# Reading a minibinder interface on RuvA, substitution by substitution

A tyrosine stands out at this site, sitting in a loop just beyond a helical stretch rich in alanine and leucine. It belongs to RuvA, a subunit of the Holliday junction branch migration complex, here from the Terrabacteria group. The binder is a 63-residue minibinder with three helices. All structures and binding changes below are computed, and none has been checked by measurement.

Target sequence: MSFWRNKGKNPFFFNNWNFVSLLNLTYLWYDVKGDIFMYGYIIGRVTKITPKYIIQENNGIGYILIVPNPYNFKLNEDYKIYTYQYVREDQNDLYGFLSDDEKELFLKLISVSGIGPKSALSILASGSVSEVIRAIESRNDAYLRKFPGIGTKASQQIILDLKGKLTFTEDLISDGSGTSKMSDVEEALMALGYGKKELTKVLSKLDANKEVGDLIKDALKLLAK

Starting binder: DDEERAQARRIARVFLRILRKEYGDDLGPRARAFADALRRMLNDEDGDYSHEEVRAAVIRFYQ

Modelled complex:
Amino acid sequence: MSFWRNKGKNPFFFNNWNFVSLLNLTYLWYDVKGDIFMYGYIIGRVTKITPKYIIQENNGIGYILIVPNPYNFKLNEDYKIYTYQYVREDQNDLYGFLSDDEKELFLKLISVSGIGPKSALSILASGSVSEVIRAIESRNDAYLRKFPGIGTKASQQIILDLKGKLTFTEDLISDGSGTSKMSDVEEALMALGYGKKELTKVLSKLDANKEVGDLIKDALKLLAK
Amino acid sequence: DDEERAQARRIARVFLRILRKEYGDDLGPRARAFADALRRMLNDEDGDYSHEEVRAAVIRFYQ
């Protein structure tokens, strides 16, 4: 049997960590209920590239990773690869992604009925995360149909299931690229529920040379008065 | 309810954008843990969060 097979063996693991659990990488263990994977990512050298997979070596272990495009990797170079273990009755595959947002989009895609890992990989192999998100949110099924293995039914199902549920940081970052520091501070504080009149007074008191994070901190101190 | 969730999600989207714009992919451990928590909430991974819970977490992060 298996002493380590207590997958929930340490549900009390967080009893002593209740206020700092968000800072501990081991809390990834509890992020994906029922789809527990032992690794959030693997750092190591790519030692083999094939049309279907790569091998990444870490501490003498060669991990076979199924990735969207194996030829985007260079042999003998080091990478941080975000991983997801896909386990079914007849399948135990480790998928790899160069960004956390790419991994998260993969997970959302395979949650759609009729969309498996192969189809999700084909989408990620040729589309950017932000382009795919925009297509889903704008109901652009024509864009989705251009991916190998994605027909009319599949593209419409992706939109039906995922529209309004995709809120990745890349999409938000792209939308905010043209905004000023003070505009970002104002938007942040309005999102927290402060009114325009309150903010006009507070923002005028801030040192505009500070970074956005420090401006938000200073504004919150002034609003607490 | 749908309004409560929409408000919570708006907070998370805005602060994730700000963290990424300020730090790119080179977040420190505290900022990364905070960003990961917001991302999980936006992906419906940790159950429902109230607007006030998300608001309080953000304010605590900046204290």
């Amino acid at each position: 049997m298996s002493f380590w097979r207590n997958k929930g063996k340490n549900p009390f693991f967080f009893n002593n960590w209740n206020f700092v659990s968000l800072l501990n990488l081991t809390y990834l263990w509890y992020d994906v209920k029922g789809d527990i994977f032992m690794y959030g990512y693997i750092i190591g050298r790519v030692t083999k590239i094939t049309p279907k997979y790569i091998i990444q070596e870490n501490n003498g272990i060669g991990y076979i990773l199924i990735v969207p495009n194996p030829y985007n990797f260079k042999l003998n170079e080091d990478y941080k690869i975000y991983t997801y273990q896909y386990v079914r009755e007849d399948q135990n595959d480790l998928y790899g992604f160069l960004s956390d947002d790419e991994k998260e989009l993969f997970l959302k895609l395979i949650s759609v009925s009729g969309i498996g890992p192969k189809s999700a990989l084909s989408i990620l192999a040729s589309g950017s995360v932000s382009e795919v998100i925009r297509a889903i949110e704008s109901r652009n099924d024509a864009y989705l149909r251009k991916f190998p293995g994605i027909g009319t039914k599949a593209s419409q199902q992706i939109i039906l299931d995922l529209k309004g549920k995709l809120t990745f940081t890349e999409d938000l970052i792209s939308d905010g690229s043209g905004t000023s520091k003070m505009s970002d501070v104002e938007e942040a504080l309005m999102a927290l529920g402060y009114g325009k009149k309150e903010l006009t007074k507070v923002l005028s008191k801030l040192d505009a040379n500070k970074e956005v994070g420090d401006l938000i901190k200073d504004a919150l101190k002034l609003l607490a008065k | 309810d749908d309004e409560e969730r929409a408000q919570a999600r708006r907070i998370a989207r805005v602060f994730l954008r700000i963290l990424r714009k300020e730090y790119g992919d080179d977040l420190g451990p505290r900022a990364r843990a905070f960003a990961d928590a917001l991302r999980r909430m936006l992906n419906d991974e940790d159950g429902d969060y109230s607007h006030e819970e998300v608001r309080a977490a953000v304010i605590r992060f900046y204290q």

Substitutions always refer to the binder, and each candidate is built on the best design so far.

## 1. p.Tyr62Arg

Judged against the starting design, the p.Tyr62Arg variant's predicted hold on the target is far looser. Tyr62, in helix 3, rests against target Gly213 and Ile216, whereas the arginine variant cannot be placed reliably. A flexible, charged side chain is probably a poor stand-in for a ring on this nonpolar patch. The starting design stays.

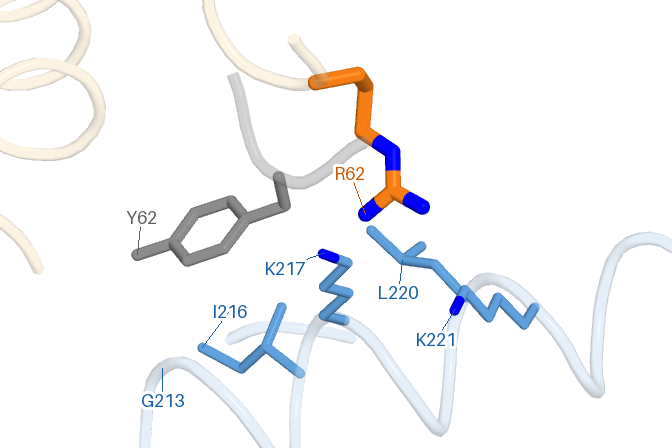
Close-up of p.Tyr62Arg laid onto the earlier pose near target Gly213, Ile216 and Leu220, with the old side chain gray, the new one orange and target residues blue. These views use one predicted model apiece and draw its polar contacts as dashes; the discussion ignores those that don't recur across predictions.

## 2. p.Leu42Ala

In the model, p.Leu42Ala appears to have little effect on binding. Neither side chain keeps a steady contact with the target from this spot in helix 2. The binder repositions and its Lys21 loses a hydrogen bond to the backbone of target Gly176, at no evident cost. Leucine is retained.

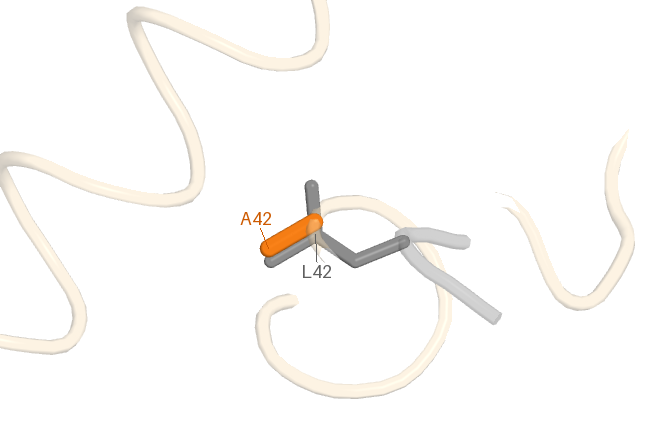
The site of p.Leu42Ala, with the old binder laid onto the new pose and no target residue close enough to draw.

## 3. p.Ala33Ile

The p.Ala33Ile variant is predicted to bind about as well. Ala33, also in helix 2, has no consistent partner, and isoleucine only grazes target Leu25 as the binder moves. That is presumably too little buried surface to matter, and alanine stays.

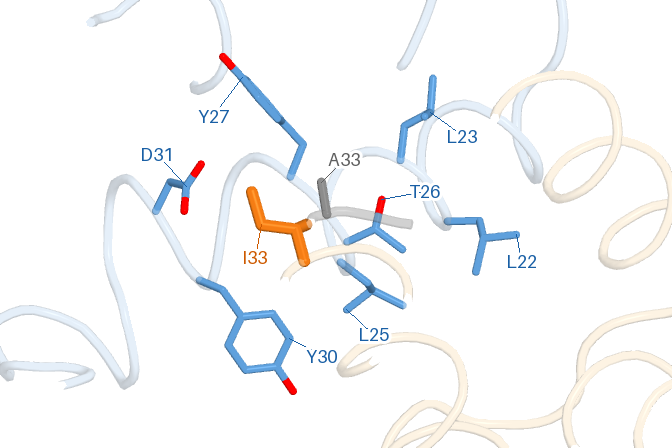
Close-up of p.Ala33Ile with target Leu25 and its neighbours.

## 4. p.Arg13Ile/p.Ala33Phe/p.Arg55Tyr/p.Tyr62Val

Once these substitutions are introduced, the design becomes a far weaker binder in the prediction. No dependable arrangement emerges. Beforehand, binder Arg13 leans on target Thr167, and binder Arg55 hydrogen-bonds to target Tyr194 and the Leu192 backbone. Replacing Arg55 and the Tyr62 ring together disturbs much of helix 3's binding face, a plausible cause, though no single change can be blamed. The set is dropped.

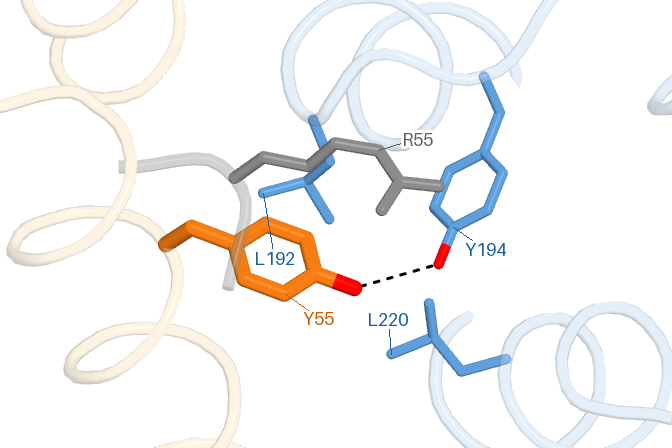
The p.Arg55Tyr substitution beside target Leu192, Tyr194 and Leu220.

## 5. p.Val14Trp/p.Ala33Thr/p.Arg39Asn/p.Tyr62Ala

If the binder takes on this set, its engagement is predicted to be severely impaired. Again the model finds no trustworthy placement. Val14, in helix 1, fits against target Glu187, Ala188 and Ala191, where tryptophan may be too bulky, while Ala62 gives up the ring. Binder positions 33 and 39 have no steady contacts to lose. Nothing carries forward.

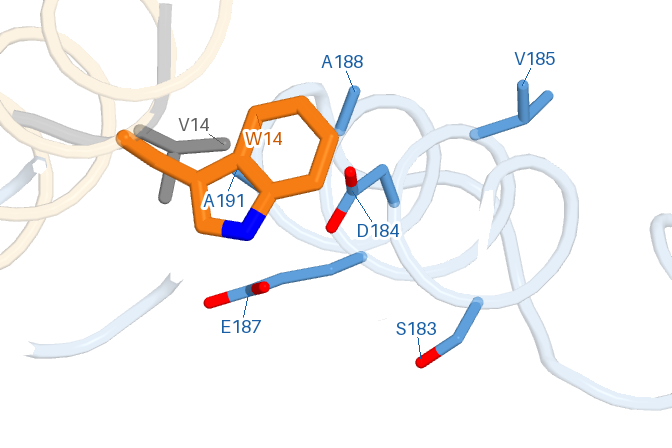
The p.Val14Trp variant laid onto the earlier pose near target Glu187, Ala188 and Ala191.

## 6. p.Asn43Arg/p.Asp46Glu/p.His51Phe/p.Glu53Asp

The modelled complex with the binder bearing these substitutions is likely tighter than with the best design so far. In helix 2, Asn43 skims target Lys165, whereas arginine brushes Asp100, Glu104 and Phe168, bringing positive charge toward an acidic patch. In helix 3, His51 lightly meets target Ala191, and phenylalanine extends that touch to Leu192 and Gly193. Binder positions 46 and 53 have no steady partners before or after.

The binder also resettles, letting its Tyr62 reach target Leu220. Any of this may contribute, so the credit belongs to the group. This becomes the best design so far.

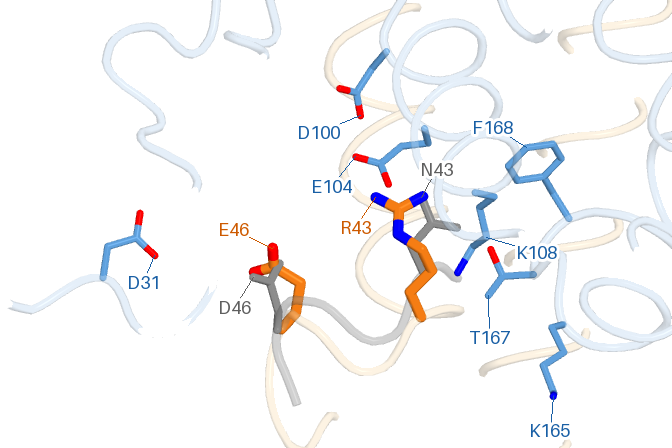
Close-up of p.Asn43Arg and p.Asp46Glu with target residues including Asp100, Glu104, Lys165 and Phe168.

## 7. p.Tyr23Phe

Against the new best design, the p.Tyr23Phe variant's computed hold is neither firmer nor looser. Neither ring engages the target steadily from the end of helix 1, so the hydroxyl seems to have no interface role in this arrangement. Tyrosine stays.

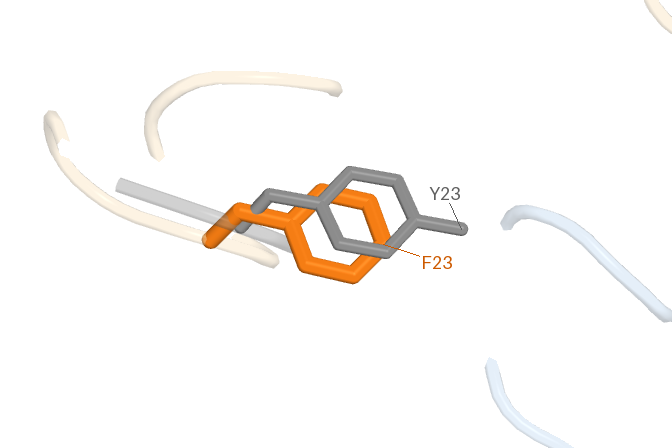
The site of p.Tyr23Phe, with no target residue near enough to show.

## 8. p.Arg9Phe

By prediction, p.Arg9Phe appears to leave binding about where it is. Arg9, in helix 1, has no regular partner, and phenylalanine just skims target Thr167 after the binder shifts. A ring probably needs more surface to lie against before it pays off. It is not adopted.

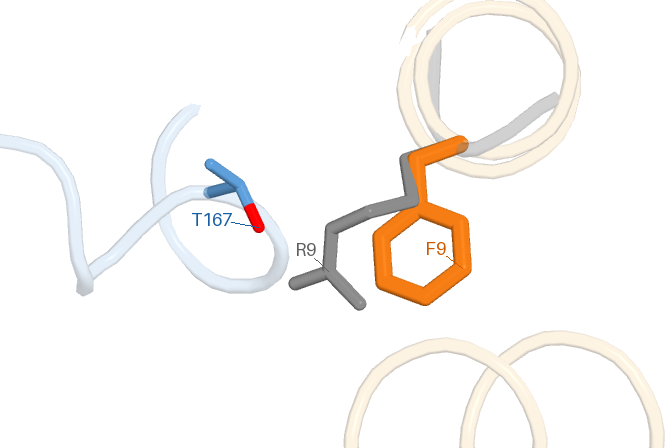
Close-up of p.Arg9Phe near target Thr167, with the old binder laid onto the new pose.

## 9. p.Leu27Pro

The p.Leu27Pro variant is expected to bind about as well. This position lies in the loop after helix 1 and holds no lasting target contact either way. Loops often accommodate proline's restricted backbone, and this one seems to, despite some movement of the binder. Leucine remains.

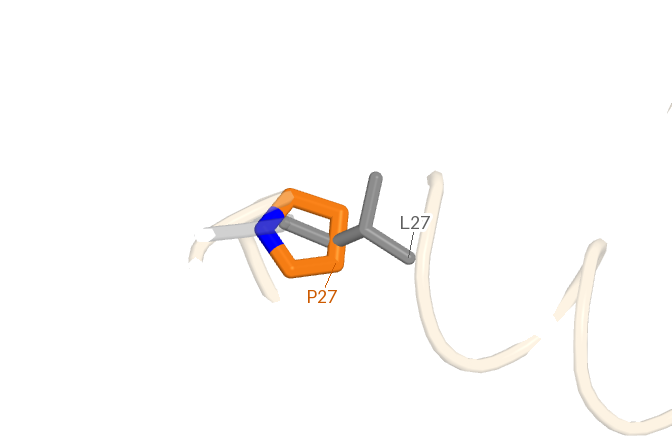
The site of p.Leu27Pro, with the old binder laid onto the new pose and no target residue within drawing range.

## 10. p.Phe15Met

Once p.Phe15Met is introduced, the design becomes a weaker binder in the model. Phe15, in helix 1, nestles among target Ala188, Leu192 and Ile216. Methionine loses Leu192 and only grazes the others, and a new contact between binder Tyr62 and target Lys217 does not compensate. Both side chains are hydrophobic, so the ring's breadth and rigidity likely make the difference. Phenylalanine stays.

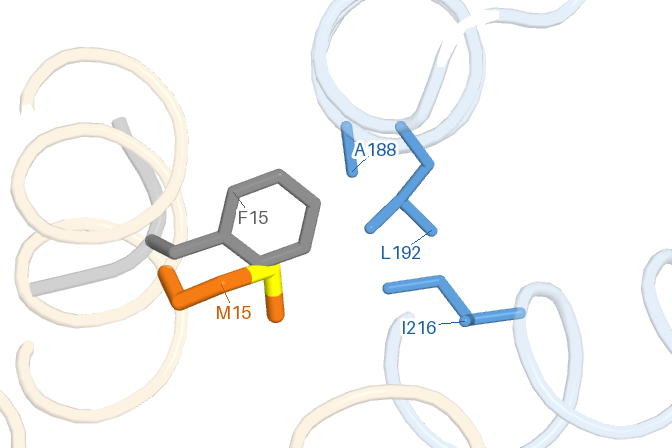
Close-up of p.Phe15Met among target Ala188, Leu192 and Ile216.

## 11. p.Val14Pro/p.Arg39Gln/p.Phe51Ile/p.Tyr62Phe

If the binder takes on these changes, its computed engagement will likely be greatly impaired. Pro14 keeps target Ala188 but loses Glu187. Ile51 gives up the light contacts of Phe51, Phe62 no longer reaches target Leu220, and Gln39 trades a brush with target Asp101 for contact with Leu172.

Binder Arg10 and Ile11 also come away from target Ala191, and Ile11 from Leu192. That would fit proline distorting helix 1, although its effect is not isolated. The set is discarded.

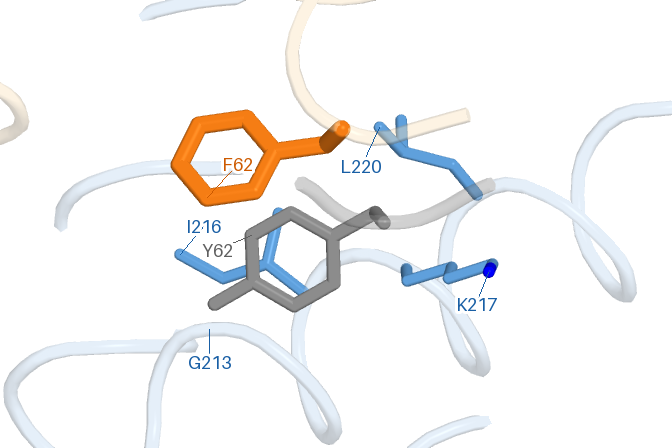
The p.Tyr62Phe substitution beside target Gly213, Ile216, Lys217 and Leu220.

## 12. p.Arg55Met

The predicted complex with the binder bearing p.Arg55Met is likely looser. Methionine still lies against target Leu192, but cannot reproduce arginine's hydrogen bonds to that residue's backbone and to Tyr194. As the binder moves, its Arg10 leaves target Ala191 and its Ile59 leaves Leu220. New contacts, including binder Gln7 bonding to the target Ala191 backbone, fall short. Arginine's polar tip appears to matter, and it is kept.

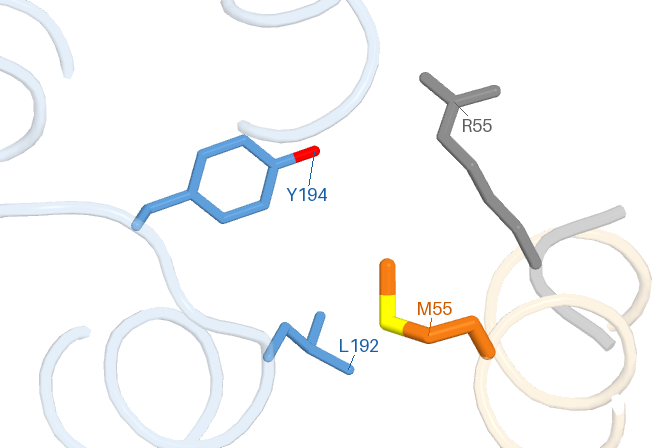
Close-up of p.Arg55Met with target Leu192 and Tyr194.

## 13. p.Arg13Lys/p.Val14Ile/p.Glu22Ala/p.Arg43Lys

Judged against the best design so far, this variant's modelled hold is looser. Much is conserved: Lys13 keeps the salt bridge that Arg13 now makes with target Glu170, and Ile14 touches the same residues as valine. Lys43 even forms a salt bridge with target Glu104. However, Ala22 loses glutamate's hydrogen bond to the target Gly213 backbone, and binder Arg10 slips off target Ala191. The contacts single out no cause, and the set is not kept.

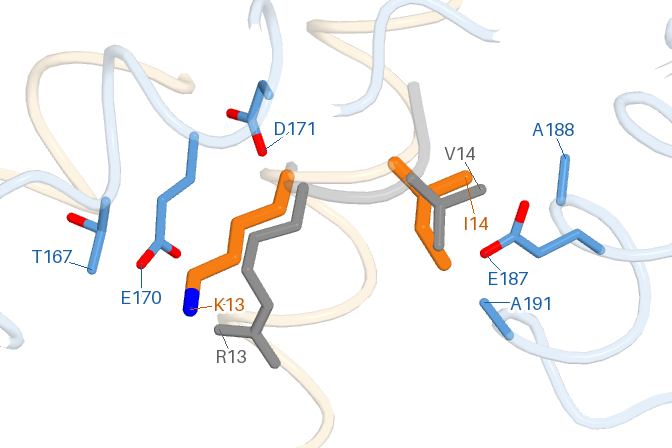
Close-up of p.Val14Ile and p.Arg13Lys near target Thr167, Glu170, Glu187 and Ala188.

## 14. p.Arg13Gly/p.Arg17His/p.Arg43Ser/p.Val58Met

Together, these substitutions appear to impair predicted binding severely. The variant has no reliable docked position. It removes arginines facing acidic target residues, including the salt bridges from binder Arg13 to Glu170 and from binder Arg17 to Glu187. Glycine may also destabilize helix 1, and methionine may crowd the spot where binder Val58 meets target Leu192. These effects cannot be separated, and none of the changes is kept.

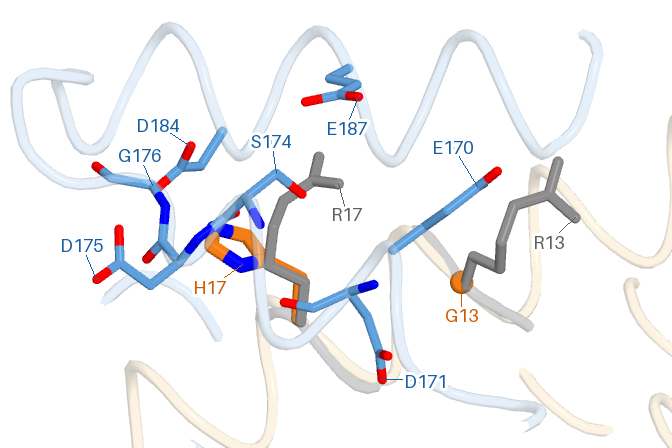
The p.Arg17His and p.Arg13Gly substitutions laid onto the earlier pose near target Glu170, Asp175 and Glu187.

## 15. p.Lys21Gly

The p.Lys21Gly variant is predicted to bind worse. From helix 1, Lys21 hydrogen-bonds to the backbones of target Gly176 and Thr179 and to the Thr179 side chain, and forms a salt bridge with Asp184. Glycine retains none of this. That cluster of oxygen atoms suits a lysine amine, though glycine's poor helix propensity could add to the loss. Lysine stays.

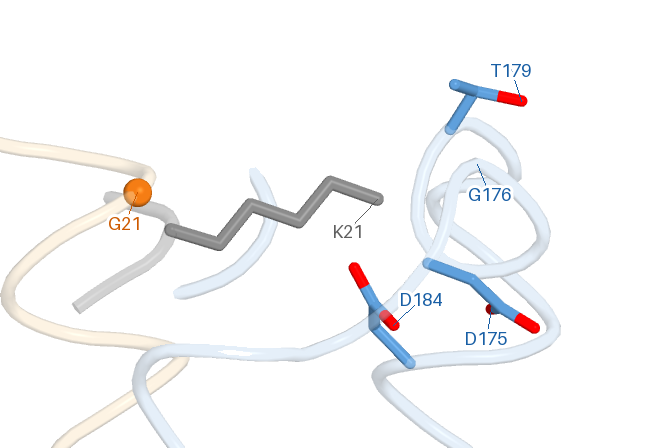
Close-up of p.Lys21Gly with target Asp175, Gly176, Thr179 and Asp184.

## 16. p.Arg13Val/p.Glu22Ser/p.Leu42Val/p.Phe51Leu

With this set introduced, the design is expected to become a weaker binder. Val13 exchanges the salt bridge to target Glu170 for contact with Leu172, and Val42 settles against target Thr169. Ser22 merely grazes target Gly213, while Leu51 has no steady partner. Binder Arg20 takes over Glu170, but binder Arg55 loses its hydrogen bond to target Tyr194, possibly part of the cost. The best design so far stands.

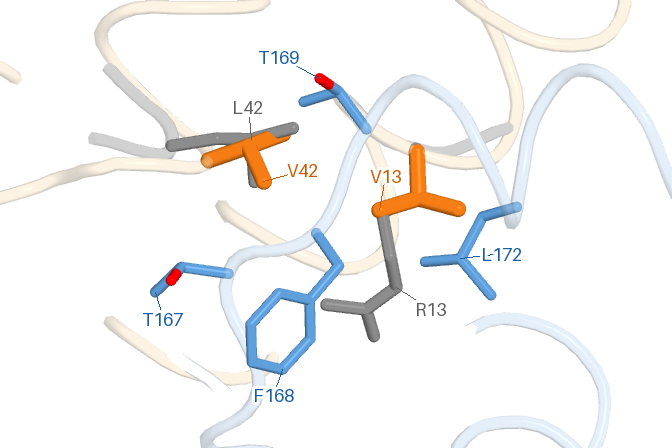
Close-up of p.Arg13Val and p.Leu42Val near target Thr167, Thr169 and Leu172, with the old binder laid onto the new pose.

## 17. p.Glu22Phe

If the binder takes on p.Glu22Phe, its predicted engagement will likely be enhanced. Glu22, late in helix 1, hydrogen-bonds to the target Gly213 backbone but sits close to the like-charged Glu211. Phenylalanine instead lies against target Lys181, Asp184 and Val212. The binder adjusts, so its Ile18 leaves target Ile216, while its previously idle Tyr23 meets Val212 and hydrogen-bonds to Glu211 and the Gly213 backbone.

Alanine and serine also remove the charge, but only within sets that fare worse. The gain here plausibly combines ring packing and the recruitment of Tyr23 with relief from repulsion. This is now the best design so far.

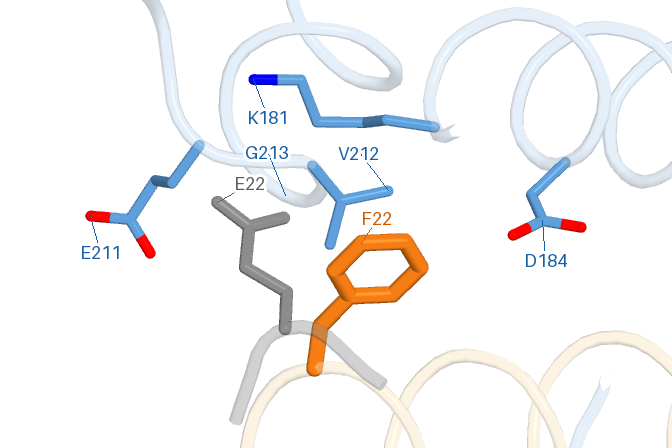
Close-up of p.Glu22Phe among target Lys181, Asp184, Glu211, Val212 and Gly213.

## 18. p.Arg13Glu

The computed complex with the binder bearing p.Arg13Glu is likely no different in strength. The salt bridge to target Glu170 disappears, and as the binder shifts, its Leu16 and Arg17 leave target Asp171 and its Arg20 leaves Leu172. Tolerance of a charge reversal suggests that these contacts add little, and that position 13 may not be what hurts the earlier sets. Arginine remains.

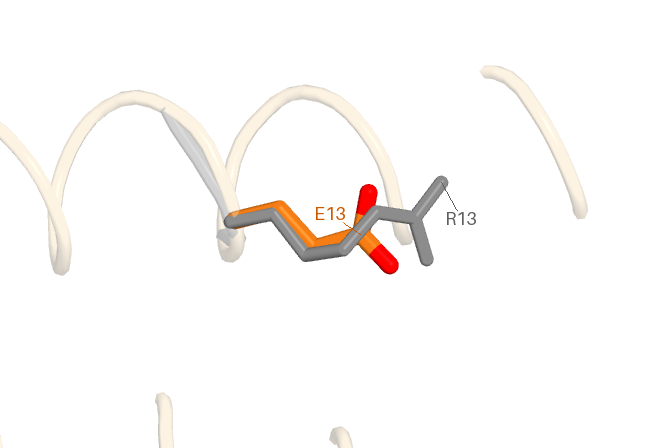
The site of p.Arg13Glu, with the old binder laid onto the new pose and no target residue close enough to appear.

## The overall best design

Candidate 17 is the overall best, carrying p.Glu22Phe/p.Asn43Arg/p.Asp46Glu/p.His51Phe/p.Glu53Asp. It is predicted to bind far better than the starting design, with a confidently modelled interface.

Final binder: DDEERAQARRIARVFLRILRKFYGDDLGPRARAFADALRRMLRDEEGDYSFEDVRAAVIRFYQ

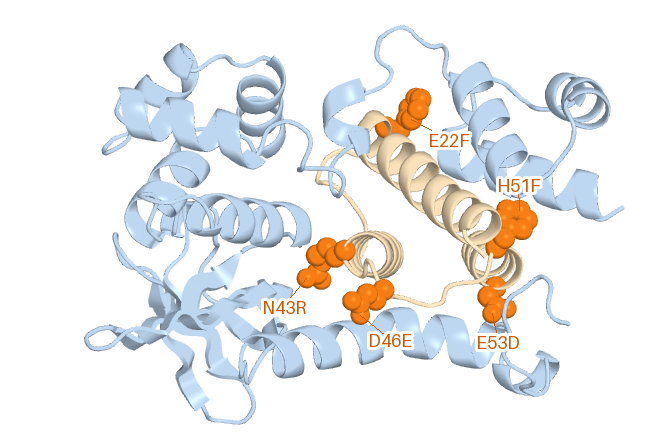
The whole final complex, with the target pale blue, the binder pale orange and side chains that differ from the start as orange spheres.

## What this target wants from a binder

The predictions favor close nonpolar coverage of target Ala188, Ala191, Leu192, Ile216 and Leu220. Binder Phe15 and Tyr62 supply broad rings, supported by Ile11, Val14, Ile18, Val58 and Ile59. A further ring at binder position 22 suits target Val212 and lets the neighbouring Tyr23 form hydrogen bonds.

Around that core, they favor binder Lys21 for target Gly176, Thr179 and Asp184, and binder Arg55 for the target Leu192 backbone and Tyr194. Binder Arg17, Arg39 and Arg43 end up paired with target Glu187, Asp101 and Asp100/Glu104, respectively, although none is tested alone.

The models argue against methionine at binder position 15 or 55, glycine at 21, arginine at 62 and, by inference, an acid facing target Glu211. Proline or tryptophan at 14 is suspect, on evidence from combined changes only. The single substitutions tried at binder positions 9, 13, 27, 33 and 42 make little predicted difference, so those look like the places with most freedom.